Our starting design is a 69-residue minibinder with three helices, modelled against YjhB, a NUDIX-family ADP-ribose pyrophosphatase from Actinomycetes.

The target: MPDADERFARARLAAGALFVRGNRILLVHKTYGNGWDIPGGYVEPGESPAEACRREVNEELGIDLPPQRLLVHDWAPNPGEGDKILYVFHCGELAARETEIVLQADELDMWRWVPVDDLDEYVVARLARRLRNAYATHASSGTRYLERGEAAP

The starting design: SLEKGVKGLDRIITREEAIKRMEDFAKKMEIEDADLKRLIRLFFEKQPNTFTLRDLLKNLDYFARDYGR

A model of the two together, with the target as the first chain:
Amino acid sequence: MPDADERFARARLAAGALFVRGNRILLVHKTYGNGWDIPGGYVEPGESPAEACRREVNEELGIDLPPQRLLVHDWAPNPGEGDKILYVFHCGELAARETEIVLQADELDMWRWVPVDDLDEYVVARLARRLRNAYATHASSGTRYLERGEAAP
Amino acid sequence: SLEKGVKGLDRIITREEAIKRMEDFAKKMEIEDADLKRLIRLFFEKQPNTFTLRDLLKNLDYFARDYGR
């Protein structure tokens, strides 16, 4: 009989924060050769995706804000890391608190409000699709299931 | 990592070799065409006139880490 762990699918979990202002979303820029992304990171053992989202926003922006609502969950495996599930939460608009942003030293060097229509200039295609879906969900109701950034059955 | 077991990491490589390697990487990683074009453009925008195989492979490792996020 196989080990209990061998009977179940396993995936890395990641959580990201969508901040929205008008037609723009907040992106952060990594210092070490990676591109732009929303604030976020991998979920740690013993942590829920919502807890990870809150922790990563605090680590990356220096602001402690709980996520408001799940917008999308996206099954997006890749050859290098295997199965992955990525959660995107709506976290609000920051408003006056954007003056409080303190980027995580040595990890991030810029942040920017980026028009949703311009995302392909900043991020890879599957991330652009995920973020456009999250933005659309933010403007409507419910939560969307995606696969590789695309709406799925 | 892409550097593991590779010989000649410090040799200078040509633009043509770098592009070929990025194309092979994209095929292996199932990277969409638009993303391959972006990867190629950004790599050359970051590099001085000369670059090593190590420079390329490190850039590809960073890209692979973030591609599926």
């Amino acid at each position: 009989m196989p080990d209990a762990d061998e009977r179940f699918a396993r995936a890395r979990l990641a959580a990201g924060a969508l901040f929205v202002r008008g037609n723009r979303i907040l992106l952060v820029h990594k210092t070490y050769g990676n591109g732009w992304d929303i604030p976020g990171g991998y979920v740690e053992p013993g942590e829920s995706p919502a807890e990870a989202c809150r922790r990563e926003v605090n680590e990356e922006l220096g602001i402690d804000l709980p996520p408001q609502r799940l917008l999308v969950h996206d099954w997006a495996p890749n050859p290098g890391e295997g199965d992955k599930i990525l959660y995107v939460f709506h976290c609000g608009e920051l408003a006056a608190r954007e003056t409080e942003i303190v980027l995580q030293a040595d990890e991030l060097d810029m942040w920017r409000w980026v028009p949703v229509d311009d995302l392909d200039e900043y991020v890879v295609a599957r991330l652009a699709r995920r973020l456009r879906n999250a933005y659309a969900t933010h403007a409507s109701s419910g939560t969307r299931y995606l696969e590789r950034g695309e709406a799925a059955p | 990592s892409l550097e593991k077991g590779v010989k000649g990491l410090d040799r200078i490589i040509t633009r043509e070799e770098a592009i070929k390697r990025m194309e092979d990487f994209a095929k292996k990683m199932e990277i969409e065409d638009a993303d391959l074009k972006r990867l190629i453009r950004l790599f050359f925008e970051k590099q001085p006139n000369t670059f090593t195989l190590r420079d390329l492979l490190k850039n590809l490792d960073y890209f692979a880490r973030d591609y599926g996020r």

The binder's D35, F63 and Y67 gather around target V124, while its M29 rests on target P79 and G80. Salt bridges join binder E32, D66 and R69 to target R129, K30 and D37, respectively. Every structure and every change in binding here comes from computation, with nothing measured.

## Mutant 1

D35F/D66W is expected to reduce affinity. Originally, binder D35 hydrogen-bonds to the backbone of target A125, and D66 pairs with target K30. Bulky, uncharged rings probably replace these carboxylates poorly, though the mutant cannot be placed reliably.

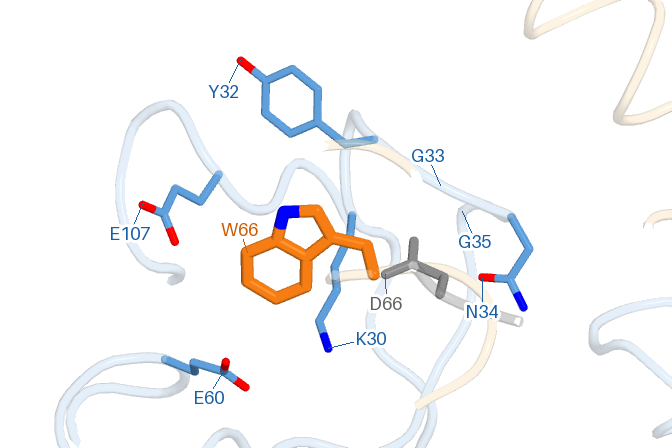
D66W near target K30 and N34, with the old side chain gray, the new one orange and target residues blue. In every panel, a dashed line is a polar contact in that particular model; a bond that most other predictions lack is treated as absent in the text.

## Mutant 2

E32D/Y67M is a poorer predicted binder than the start. The shorter acid may struggle to reach target R129, and methionine removes a ring that lay against target V124. With the pose uncertain, either could be responsible.

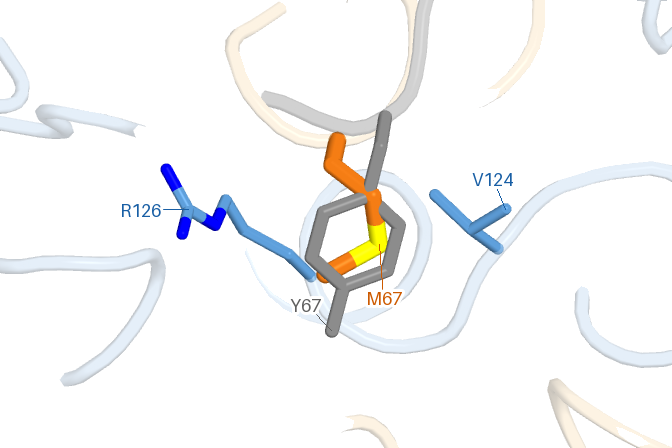
Y67M beside target V124 and R126.

## Mutant 3

D35V/F63W is predicted to impair binding. Both original residues touch target V124. Valine cannot make a side-chain hydrogen bond to target A125, and tryptophan may crowd the site, but no dependable pose confirms this.

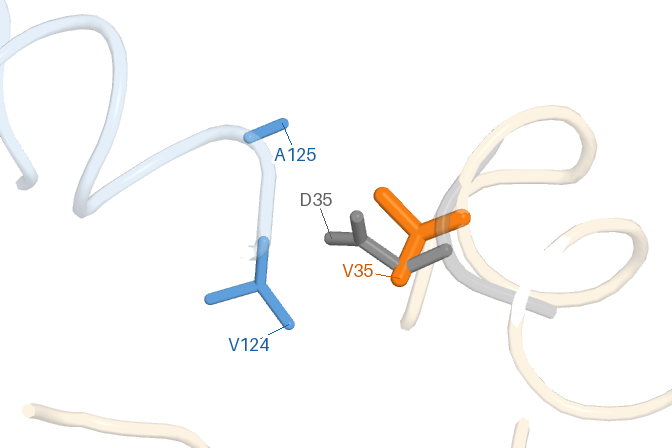
D35V laid onto the earlier pose, with target V124 and A125.

## Mutant 4

We expect D35E/D66E/R69M to hurt. Both acids grow longer, possibly upsetting their geometry, and methionine cannot keep binder R69's salt bridge to target D37. The new contacts are unresolved, and we stay with the starting design.

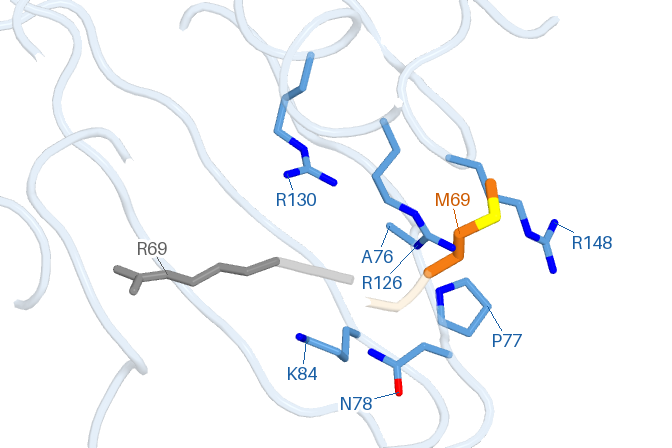
R69M laid onto the earlier pose, near target N78, K84 and R130.

## Mutant 5

G68S/R69W is expected to enhance affinity greatly. Before, binder G68 only grazes the target, and R69 pairs with target D37 while sitting close to the like-charged K30. Now the binder's serine hydrogen-bonds to target D37, touches L127 and bonds through its backbone to R130. The tryptophan lies against target N78 and V124, its backbone bonding to N78 and K84.

The tail plausibly benefits from satisfying D37 without a repelled positive charge, while gaining aromatic packing. Both mutations enter the working design, our best so far.

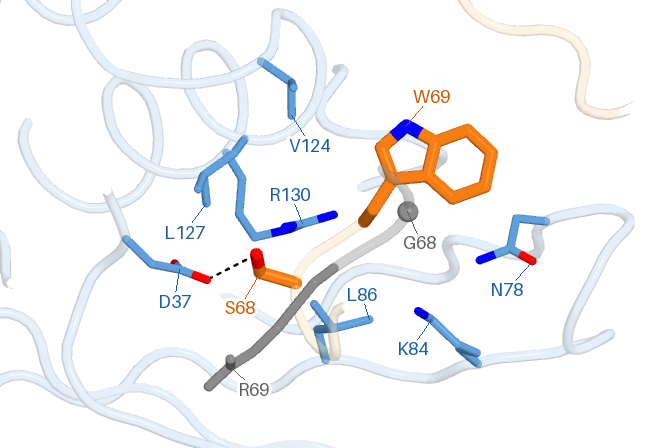
G68S/R69W among target D37, N78, K84, V124 and R130.

## Mutant 6

R65K/S68G/W69R is predicted to destabilize the complex. The original tail returns and the pose shifts: binder R69 again pairs with target D37 near K30, while the new lysine finds no lasting partner. Giving up the serine and tryptophan contacts is the likely cost.

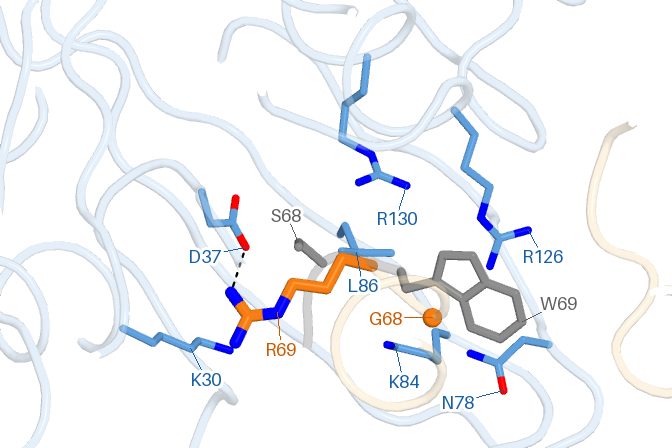
S68G/W69R with target K30, D37, K84 and R130.

## Mutant 7

Y62I/A64K/S68Y is a far poorer predicted binder. In a shifted pose, binder I62 loses target Y32, and K64 meets target E81. Binder Y68 lies against target N78, K84 and R126, leaving the D37 hydrogen bond to binder W69. Tyrosine may be too large for the serine's site, although its effect is not isolated.

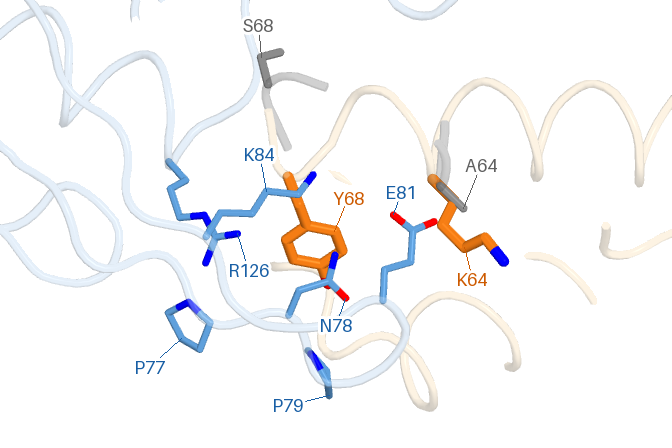
A64K/S68Y near target N78, E81 and K84, with the old binder laid onto the new pose.

## Mutant 8

M29R/Y62P/F63N is expected to reduce affinity sharply. It replaces side chains that cover target P79, Y32 and V124, respectively, and puts proline into the third helix. No trustworthy pose emerges, so lost nonpolar packing and a disturbed helix are only plausible explanations.

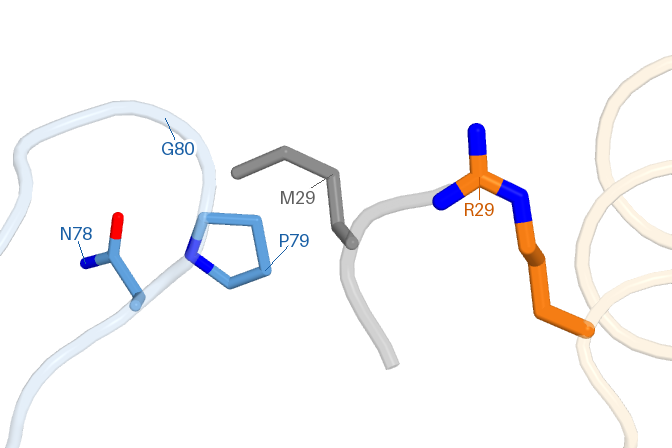
M29R laid onto the earlier pose, beside target N78, P79 and G80.

## Mutant 9

F63M/A64S/W69L is expected to hurt. Binder F63 and W69 both lean on target V124, whereas their replacements merely skim the surface, and S64 makes no stable contact. This patch seems to prefer broad aromatic rings to smaller hydrophobic groups.

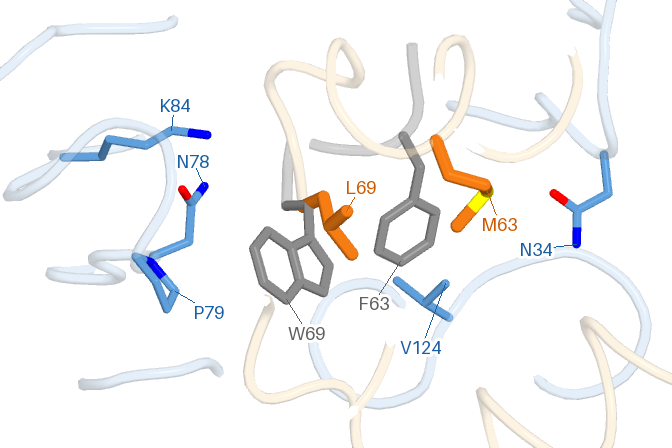
F63M/W69L with target N34, N78, K84 and V124.

## Mutant 10

I31L/K46R/Q47F is predicted to improve binding. In the working design, binder K46 has no consistent partner; arginine lies along target Y32 and hydrogen-bonds to the G33 backbone. Positions 31 and 47 hold no lasting target contact before or after. Arginine's flat, donor-rich tip offers an explanation, though the other mutations could act indirectly. All three carry forward.

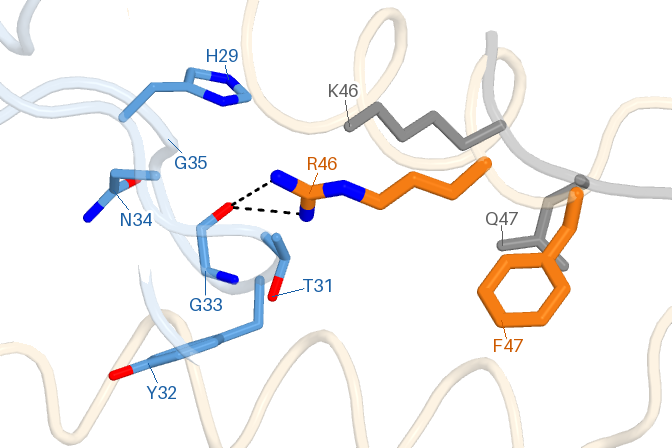
K46R/Q47F by target T31, Y32 and G33.

## Mutant 11

With M29D/E32D/D35M, we predict a strongly destabilized complex. The mutations put charge where methionine met target P79, shorten the acid that paired with target R129, and remove the carboxylate bonded to target A125. Any could matter, and the mutant's placement is uncertain.

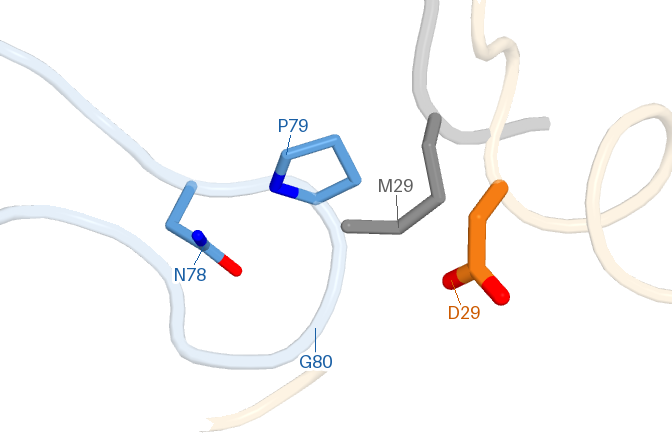
M29D near target N78, P79 and G80.

## Mutant 12

R38I/Y62N leaves predicted affinity about unchanged. Binder R38 gives up hydrogen bonds to the backbone of target D120, E121 and V123, and isoleucine settles on V124. Binder N62 only brushes target Y32. New bonds from binder A64 and D66 to target N78 and N34 may compensate. The working design stays as it is.

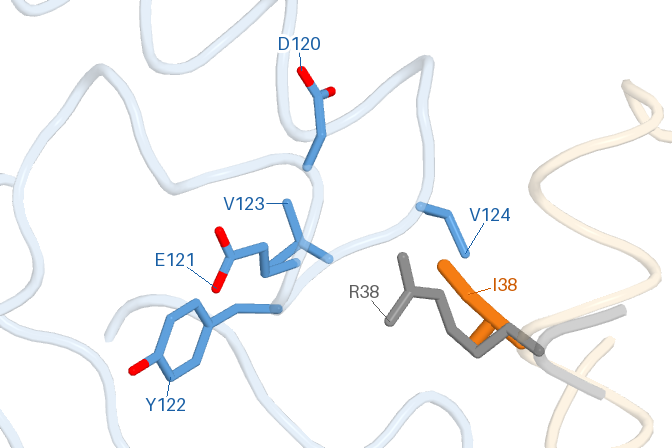
R38I alongside target D120 through V124.

## Mutant 13

R38I/L42E/Y62N is a better predicted binder. It differs from the previous mutant only by L42E, so in this setting the glutamate earns the credit. Where leucine simply touches target N34, glutamate hydrogen-bonds to target H29 and also contacts N34 and G35, apparently suiting this polar patch.

Meanwhile, binder I38 covers target V123 and V124, and binder R41 gains bonds to the backbone of target E121 and Y122. All three mutations join the working design.

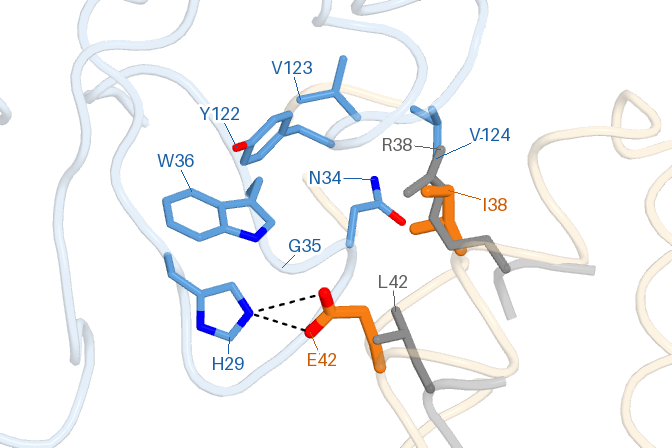
R38I/L42E with target H29, N34, V123 and V124.

## Mutant 14

D66E/Y67N is expected to reduce affinity. Binder E66 keeps the salt bridge to target K30 but loses a bond to the N34 backbone. By now, binder Y67 nestles among target A14, D37, G40, G41 and Y42, hydrogen-bonding to target D37 and the backbone of target I38 and G40. Of these, asparagine reaches only G41 and Y42, probably leaving the pocket underfilled.

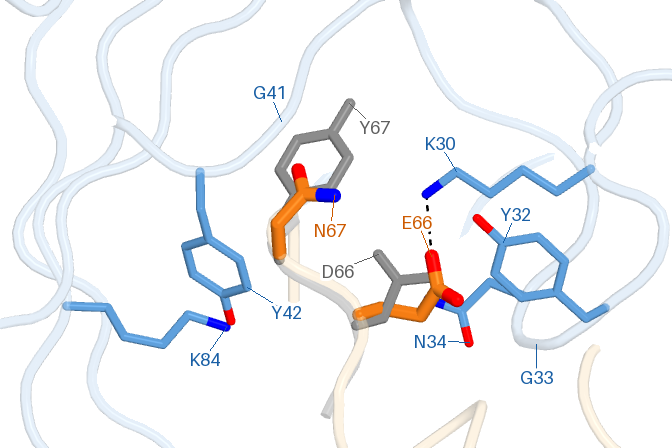
D66E/Y67N near target K30, N34, G41 and Y42.

## Mutant 15

I38R/R46K is predicted to impair binding severely. Binder R46 grips the backbone of target T31, Y32 and G33, and lysine lets go. Binder R38 keeps target V123 but loses V124, and binder R41 loses its bonds to the target backbone. Since arginine at 38 was tolerated earlier, position 46 is the likelier cause, though the two are not separated here.

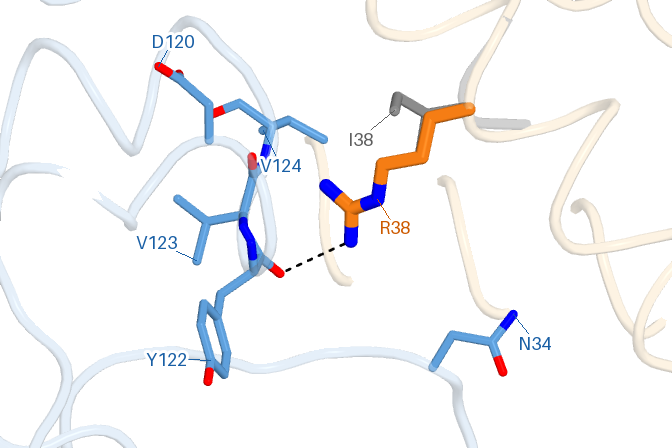
I38R near target V123 and V124, with the old binder laid onto the new pose.

## Mutant 16

E32R/R65L is expected to hurt considerably. Binder E32 pairs with target R129, so reversing its charge probably brings repulsion, while leucine removes a positive charge beside target E81. The pose is too uncertain to check either idea.

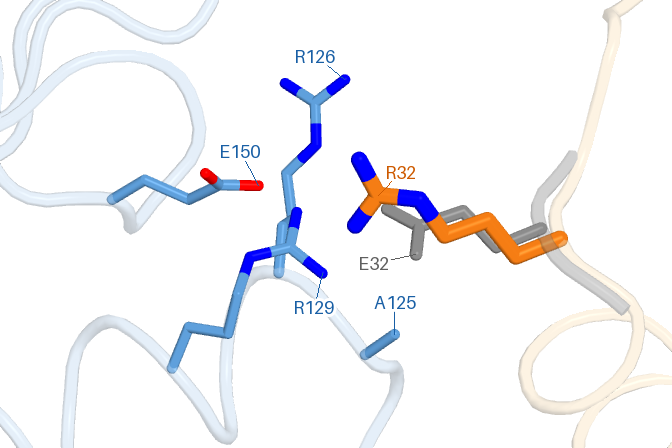
E32R laid onto the earlier pose, with target A125 and R129.

## What the target favors

The best design overall is mutant 13, a far better predicted binder than the start. It carries I31L/R38I/L42E/K46R/Q47F/Y62N/G68S/R69W.

Its sequence: SLEKGVKGLDRIITREEAIKRMEDFAKKMELEDADLKILIREFFERFPNTFTLRDLLKNLDNFARDYSW

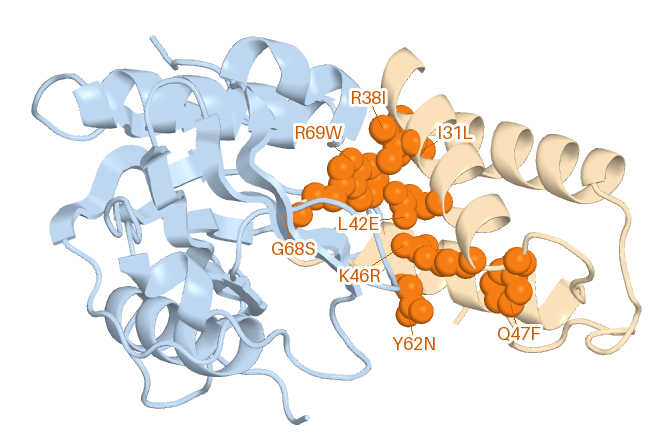
The final complex, with the target pale blue, the binder pale orange and side chains changed from the start as orange spheres.

The predictions favor a closely fitted binder tail: aspartate at 66 for target K30, tyrosine at 67 for the pocket around target G40, a small hydroxyl at 68 for target D37, and tryptophan at 69 across target N78 and V124. They also favor an aromatic ring at binder position 63, glutamate at 42 for target H29, and arginine at 46 for the target's T31–G33 backbone. Binder M29, E32 and D35 complete the interface with nonpolar packing, a salt bridge and a hydrogen bond.

Because the mutations come in groups, most single-position preferences remain inferences. With that caution, the predictions argue against shrinking the aromatics at 63, 67 and 69, putting bulk at 68 or proline in the third helix, charging position 29, and replacing the acids at 32 and 35.